A binder for this site, on a DUF4142 domain-containing protein from Burkholderiaceae, had to cover a largely helical surface where nonpolar side chains lay among polar and charged ones. Burying nonpolar surface generally favors association, but any polar group buried along with it needs a partner to replace the water it loses.

All structures and binding effects described here were computed, not measured.

Target sequence: MSGCRLMQSGAQVSSSDQQFMLTAASVGKAEIELGKLAMERGSSANVRAFGSKMVAEHTRVNGELSQIADAKHVRLLQATDPANHTLYSELSNMSGAEFDREYAISQLHIHRMGNALYASEASDGEDADLKAFASRGVPIGTDHLQHALHLMQSLSSGASR

Starting sequence of the 67-residue minibinder: MINEIRKTFKSTEKLLEKLLKLRKEKKKFSKEEIKKLSKEYVKVAKKPGVFLSDILKQFIVLLILGQ

This is the structural model for those sequences.
Amino acid sequence: MSGCRLMQSGAQVSSSDQQFMLTAASVGKAEIELGKLAMERGSSANVRAFGSKMVAEHTRVNGELSQIADAKHVRLLQATDPANHTLYSELSNMSGAEFDREYAISQLHIHRMGNALYASEASDGEDADLKAFASRGVPIGTDHLQHALHLMQSLSSGASR
Amino acid sequence: MINEIRKTFKSTEKLLEKLLKLRKEKKKFSKEEIKKLSKEYVKVAKKPGVFLSDILKQFIVLLILGQ
């Protein structure tokens, strides 16, 4: 177990483990808010259902993360607010097939980036609880990426109509 | 603006692939190499979609701390 952390006084994890928690919390918050947006603005039923899945599963994952953070004395309040991000802003100004397509593309990107993040912590993390959490997250993110690819396929077959 | 966000996606993923490769191949980085990687990060972080740049920041931190 690493000693004192450089980022927060009293944190019970290494600096890299703490940064993982903050980054993962931020990604999860983004997915929840983007998922809510897709439930509200998704034109196709598949997009709205995907958004609902993202809200449910990332809420659960961030809840687990929050419990670990509390136990490790890491405040997640420093995670960024995704509602103010440029991506969210651009998507909230779209509708119809354009919204559906750009949301699905963003989900491919976010999950490719997030899967690398989780796999890295699972492999190279120092804190056992975070390594276990990240290890459980890898197949969840893989499932999400697979669903996002299927979503893209469904939108391509319907886009010309 | 959405076209710039898509470019950010591509730039972000390209830098991630570079960082993952460096992590597998190289155990030590000079101050100059760290400075160069930090500049590459900053260029990407200025683009639309900046919240995802935290993932790249994590990998740069891991490269430094893995020394």

Each round made its substitutions in the baseline, the best binder so far, and was compared with it.

## Round 1: R6P, E13Q

Where R6P and E13Q were made, predicted affinity fell steeply. In binder helix 1, R6 had formed a salt bridge with target E102, and E13 a hydrogen bond with target H109. The variant had no reliable pose. Proline removes the charge and lacks a backbone NH, so it may also have disrupted the helix.

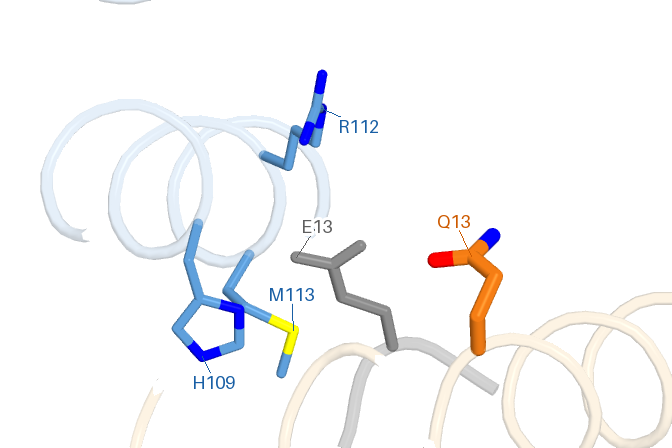
E13Q overlaid on the earlier pose near target H109, R112 and M113, with the old side chain gray, the new one orange and target residues blue. Dashes in these pictures mark polar contacts in a single prediction; a bond that most other predictions lack is treated as absent in the text.

## Round 2: I5H, F9H, V50N

The I5H, F9H, V50N variant was predicted to be far less able to bind. Binder I5 had lain against target T86, L87 and E90, and F9 against target L87, I105, S106 and H109; binder V50 had no lasting contact. No pose was convincing, perhaps because polar histidines suited this partly hydrophobic patch poorly.

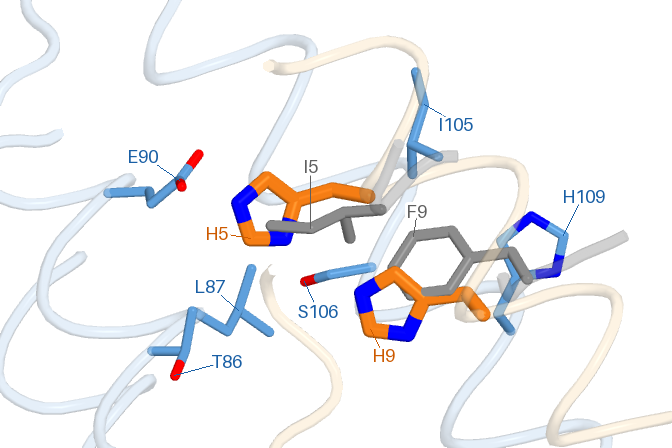
F9H and I5H near target T86, L87, E90, I105, S106 and H109.

## Round 3: E13K, F51D

E13K with F51D was strongly unfavorable for predicted binding. Binder F51, in helix 3, had covered target A30, H85, L87 and I110. Burying aspartate there would probably be costly, while lysine reversed the charge facing target H109. No dependable pose emerged.

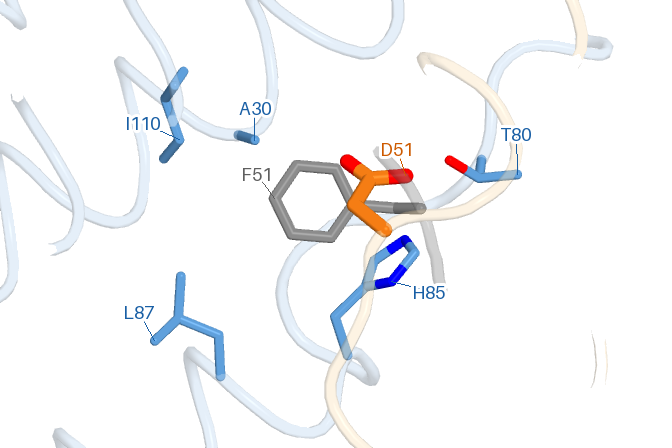
F51D overlaid on the earlier pose near target A30, H85, L87 and I110.

## Round 4: F51I, F59N

The change was F51I with F59N, and the modelled hold on the target was much looser. Both aromatic rings were gone, including that of binder F59, which had rested on target A116, L117 and S120. The placement became uncertain, plausibly through lost hydrophobic contact.

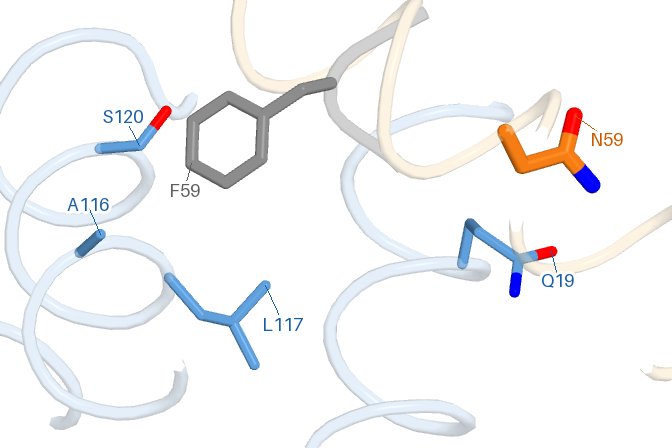
F59N overlaid on the earlier pose near target A116, L117 and S120.

## Round 5: I2T, E13R, D54E

With I2T, E13R and D54E, predicted affinity dropped sharply. Binder I2 had touched target M94 and E102, while binder D54 only grazed target T23, S26 and T80. No trustworthy pose remained; a more polar position 2 or the charge reversal at 13 could have contributed.

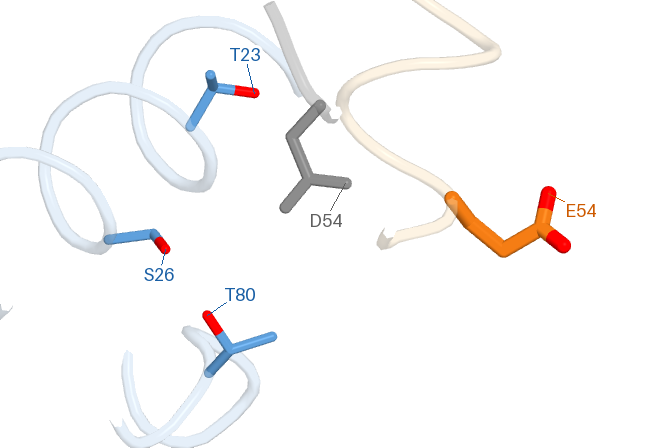
D54E overlaid on the earlier pose near target T23, S26 and T80.

## Round 6: M1S, Q58Y

The M1S, Q58Y variant was predicted to be far better able to bind, and became the baseline. Binder Y58 gave up glutamine's hydrogen bond to the target S16 backbone, but kept target Q19 and F20, reached target L117 and hydrogen-bonded to target S120. A ring with a hydroxyl plausibly suited this mixed surface. Binder S1 replaced methionine's packing against target E90 with a backbone hydrogen bond, so the credit could not be divided.

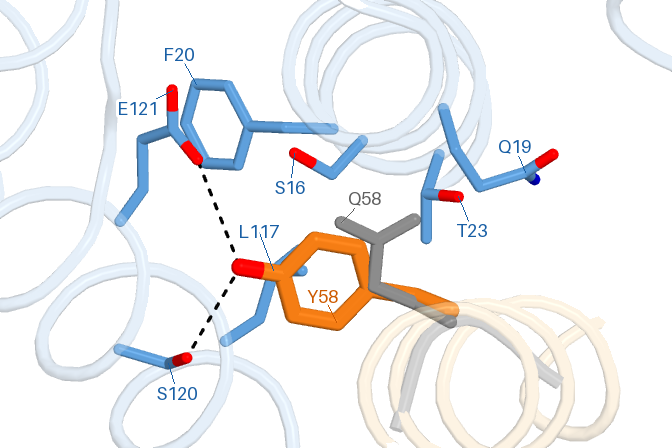
Q58Y among target S16, Q19, F20, L117 and S120.

## Round 7: F51I, L52G, I55R

Together, F51I, L52G and I55R were highly unfavorable for computed binding. These binder positions had covered a hydrophobic patch including target V27, A30, I110, M113 and L117. In a different pose, binder I51 met target H109, G52 touched little, and R55 paired with target E90. That salt bridge apparently could not replace the nonpolar packing.

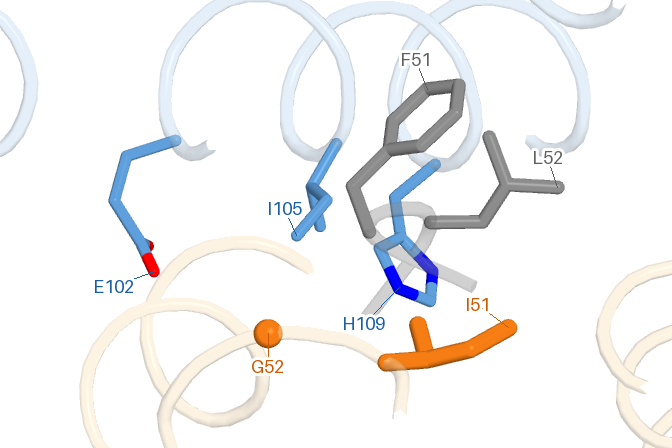
F51I and L52G near target E102, I105 and H109, with the old binder overlaid on the new pose.

## Round 8: V50K, F59R

The change was V50K with F59R, and the predicted hold was far looser. The binder docked differently, its previously unengaged position 50 forming a salt bridge with target E90. Binder R59 found no stable partner, suggesting that a charge suited the surface around target A116 and L117 poorly.

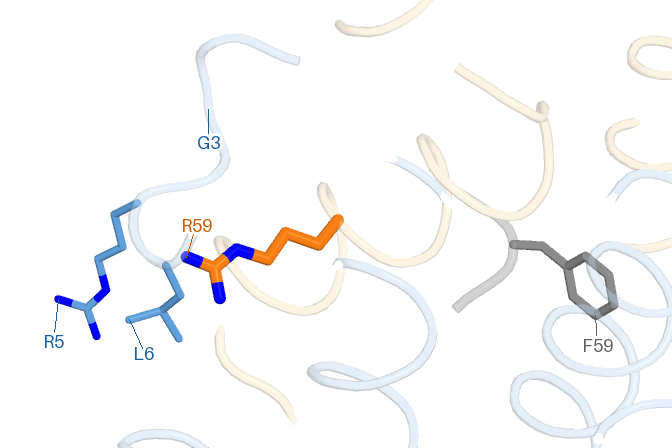
F59R near target G3, R5 and L6, with the old binder overlaid on the new pose.

## Round 9: F9I, I55V

Where F9I and I55V were made, predicted affinity declined. Binder I9 retained target H109 but lost L87 and S106; binder V55 retained target M113 but lost T23, V27 and L117. Both side chains remained hydrophobic, so shorter reach was the likely problem.

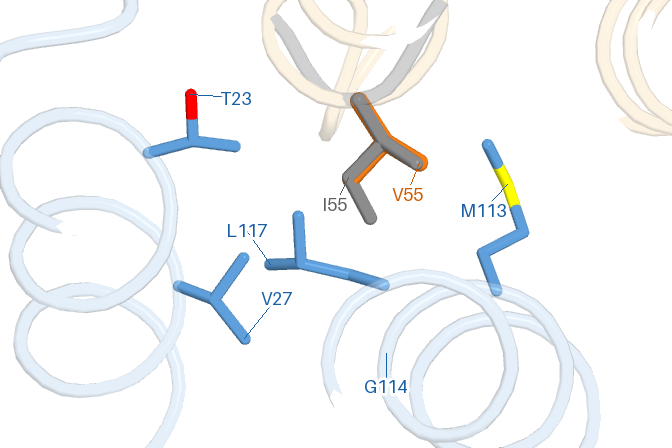
I55V near target T23, V27, M113 and L117.

## Round 10: S1H, F9L, L56K

The S1H, F9L, L56K variant was expected to be much less able to bind. In a new pose, binder H1 hydrogen-bonded to target S156 instead of E90, binder L9 moved to target L108 and R112, and binder position 56 lost target M113. Weakened hydrophobic anchoring on both contacting helices may have allowed the move.

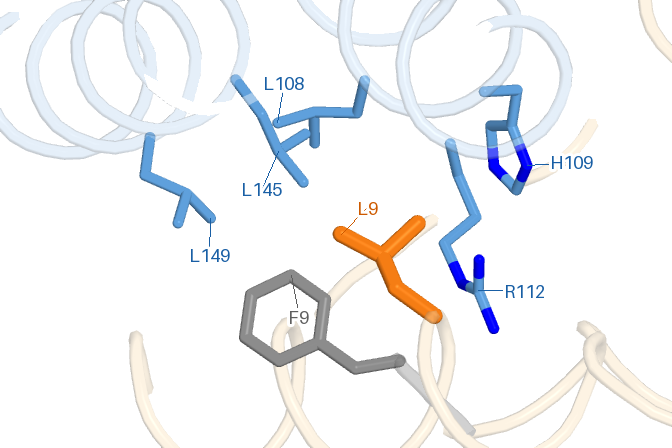
F9L near target L108, H109 and R112, with the old binder overlaid on the new pose.

## Round 11: R6E, E13K

R6E with E13K was very unfavorable for predicted binding, and no credible pose formed. Binder E6 escaped arginine's like-charge encounter with target R101, but put an acid where the salt bridge to target E102 had been. Binder K13 would have brought positive charge near target H109 and R112. Repulsion at either site was plausible.

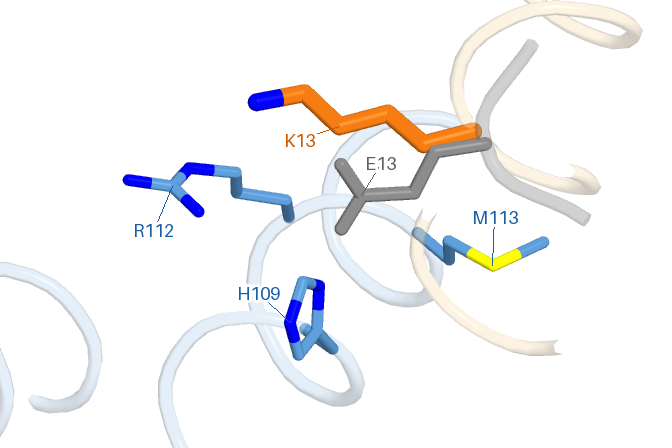
E13K overlaid on the earlier pose near target H109, R112 and M113.

## Round 12: T12S, F59L, L65K

The change was T12S, F59L and L65K, and the modelled hold was tighter, making this the baseline. Binder L65 had merely rested against target S16; K65 hydrogen-bonded to it and formed a salt bridge with target E126, a plausible source of the gain. Binder S12 kept target M113. Binder L59 lost most of phenylalanine's contacts, but binder L16 and L20 now reached target A116, perhaps compensating.

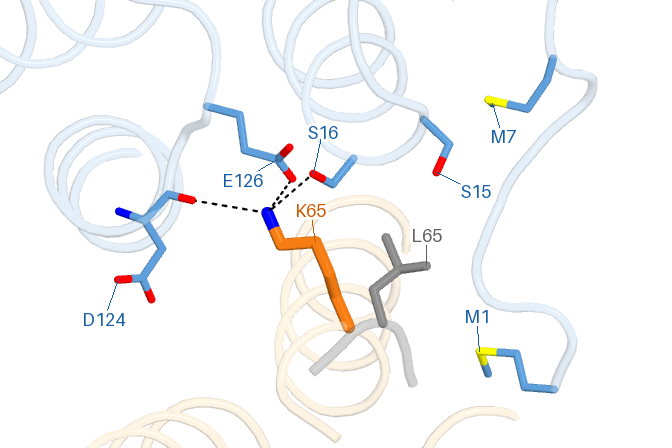
L65K near target S16, D124 and E126.

## Round 13: D54E, L62V, K65L

With D54E, L62V and K65L, computed affinity slipped. Binder L65 could not maintain lysine's bonds to target S16 and E126, and the shorter V62 largely withdrew from target S120 and D124. Binder E54 traded a salt bridge with target R5 for a hydrogen bond to target S26. The result supported a role for lysine without isolating it.

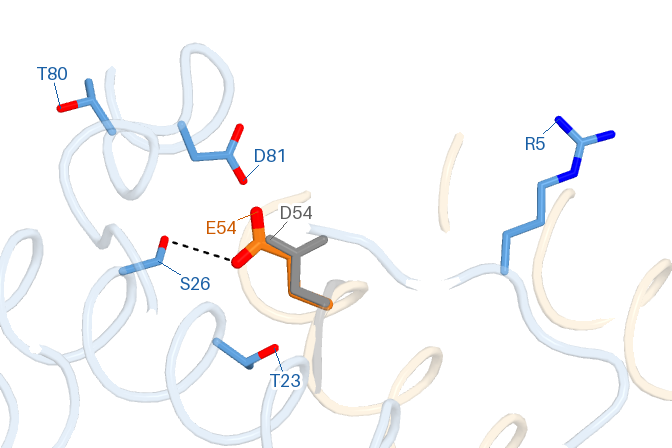
D54E near target R5, T23 and S26.

## Round 14: I2V, E13M, Y58W

The I2V, E13M, Y58W variant was predicted to be far less able to bind. Binder V2 kept its partners, and binder W58 still covered target Q19, F20 and L117, but without the hydrogen bonds that Y58 had made to target E121 in this baseline. Binder M13 lost glutamate's hydrogen bond to target H109 and salt bridge with target R112. Packing apparently could not replace these polar links.

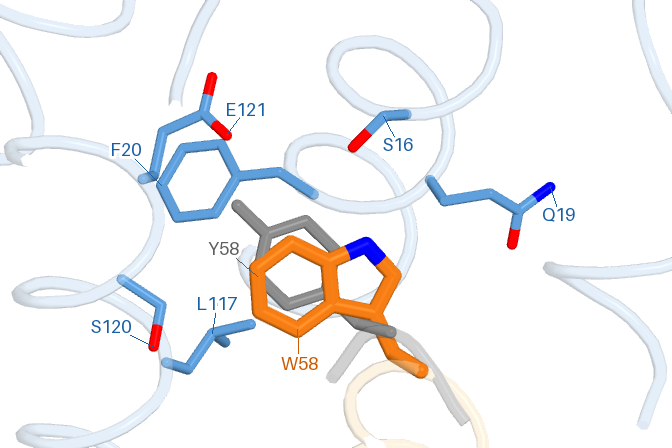
Y58W among target Q19, F20, L117, S120 and E121.

## Round 15: Y41D, F51V, L59F

Y41D, F51V and L59F together were unfavorable for predicted binding. Binder position 41, in helix 2, stayed off the interface. Binder V51 kept target A30 and I110 and added V27, while binder F59 recovered target A116, L117 and S120. These contacts did not explain the decline, though binder Y58 lost its bond to the target E121 backbone while gaining one to S120.

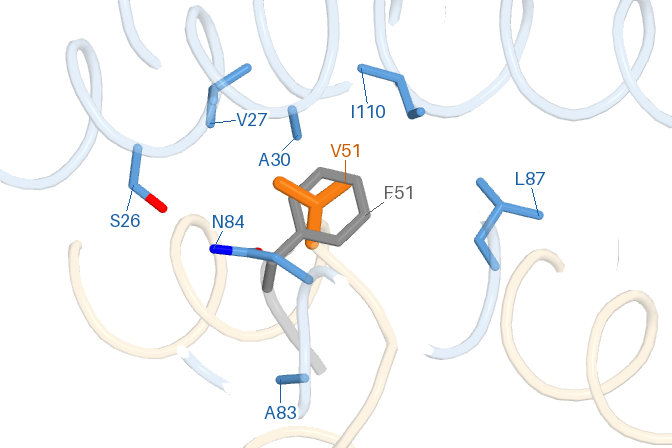
F51V near target V27, A30 and I110.

## Round 16: G49N, D54Q

The change was G49N with D54Q, and the predicted hold was neither appreciably tighter nor looser, so the baseline stayed. Binder loop position 49 brushed target L87 instead of T86. Binder Q54 kept target T23 and exchanged the salt bridge with target R5 for a hydrogen bond to target S26, suggesting that the charge was dispensable.

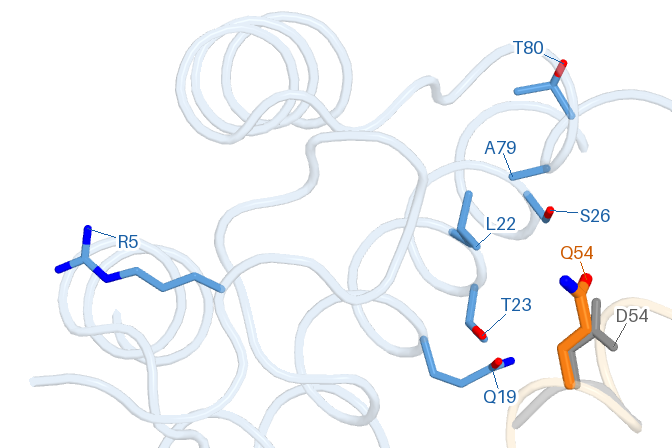
D54Q near target R5, T23 and S26.

## Round 17: E13A, I55F

Where E13A and I55F were made, predicted affinity fell. Binder A13 could not form glutamate's bonds with target H109 and R112. The pose shifted, and binder F55 left target V27 and M113 for Q19, F20 and S120, retaining L117. The ring may have been too bulky for isoleucine's place.

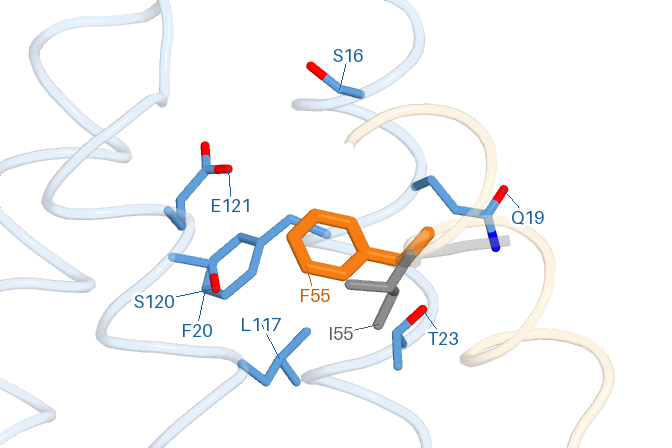
I55F near target Q19, F20, L117 and S120, with the old binder overlaid on the new pose.

## Round 18: D54M, I55V, L56V

The D54M, I55V, L56V variant was expected to be much less able to bind. Binder M54 gave up the salt bridge with target R5 and lay along target L22, T23 and S26. Binder V55 lost target V27 and L117, and binder V56 scarcely reached target M113. The valines probably left this hydrophobic patch underfilled.

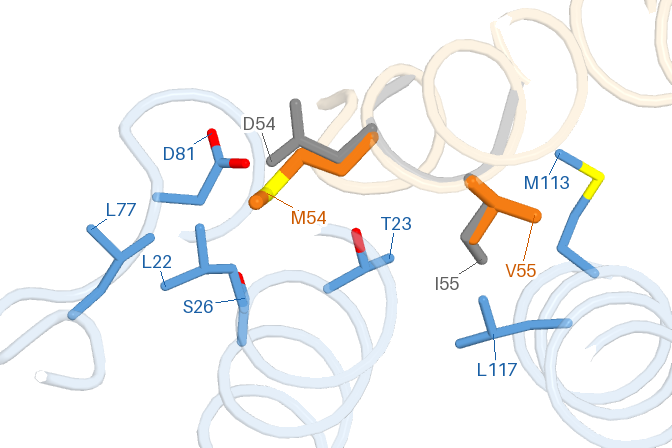
D54M and I55V near target L22, T23, S26, M113 and L117.

## What the predictions favored

The best design came from round 12, carried M1S, T12S, Q58Y, F59L and L65K, and ranked far above the start in predicted binding.

Final sequence: SINEIRKTFKSSEKLLEKLLKLRKEKKKFSKEEIKKLSKEYVKVAKKPGVFLSDILKYLIVLLIKGQ

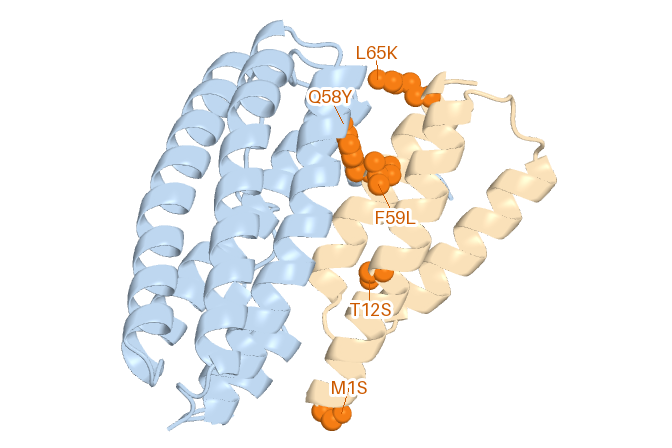
The final complex, with the target pale blue, the binder pale orange and side chains that differ from the start as orange spheres.

Because substitutions always came in groups, preferences at single positions remained inferences. The predictions favored well-fitted hydrophobic side chains on both contacting helices: binder I2, I5 and F9 along target M94, L87 and H109, and binder F51, L52, I55 and L56 over target V27, A30, I110, M113 and L117.

Around that core, they favored matched polar groups: binder R6 with target E102, binder E13 with target H109 and R112, and binder K65 with target S16 and E126. At binder position 58, tyrosine offered both a ring for target F20 and L117 and hydrogen bonding to target E121. Binder position 54 tolerated glutamine, and 59 accepted leucine.

The predictions argued against proline in helix 1, charge reversals at binder positions 6 and 13, polar or charged residues on the hydrophobic patches, smaller side chains at 9 and 51, and either shrinking or enlarging binder I55.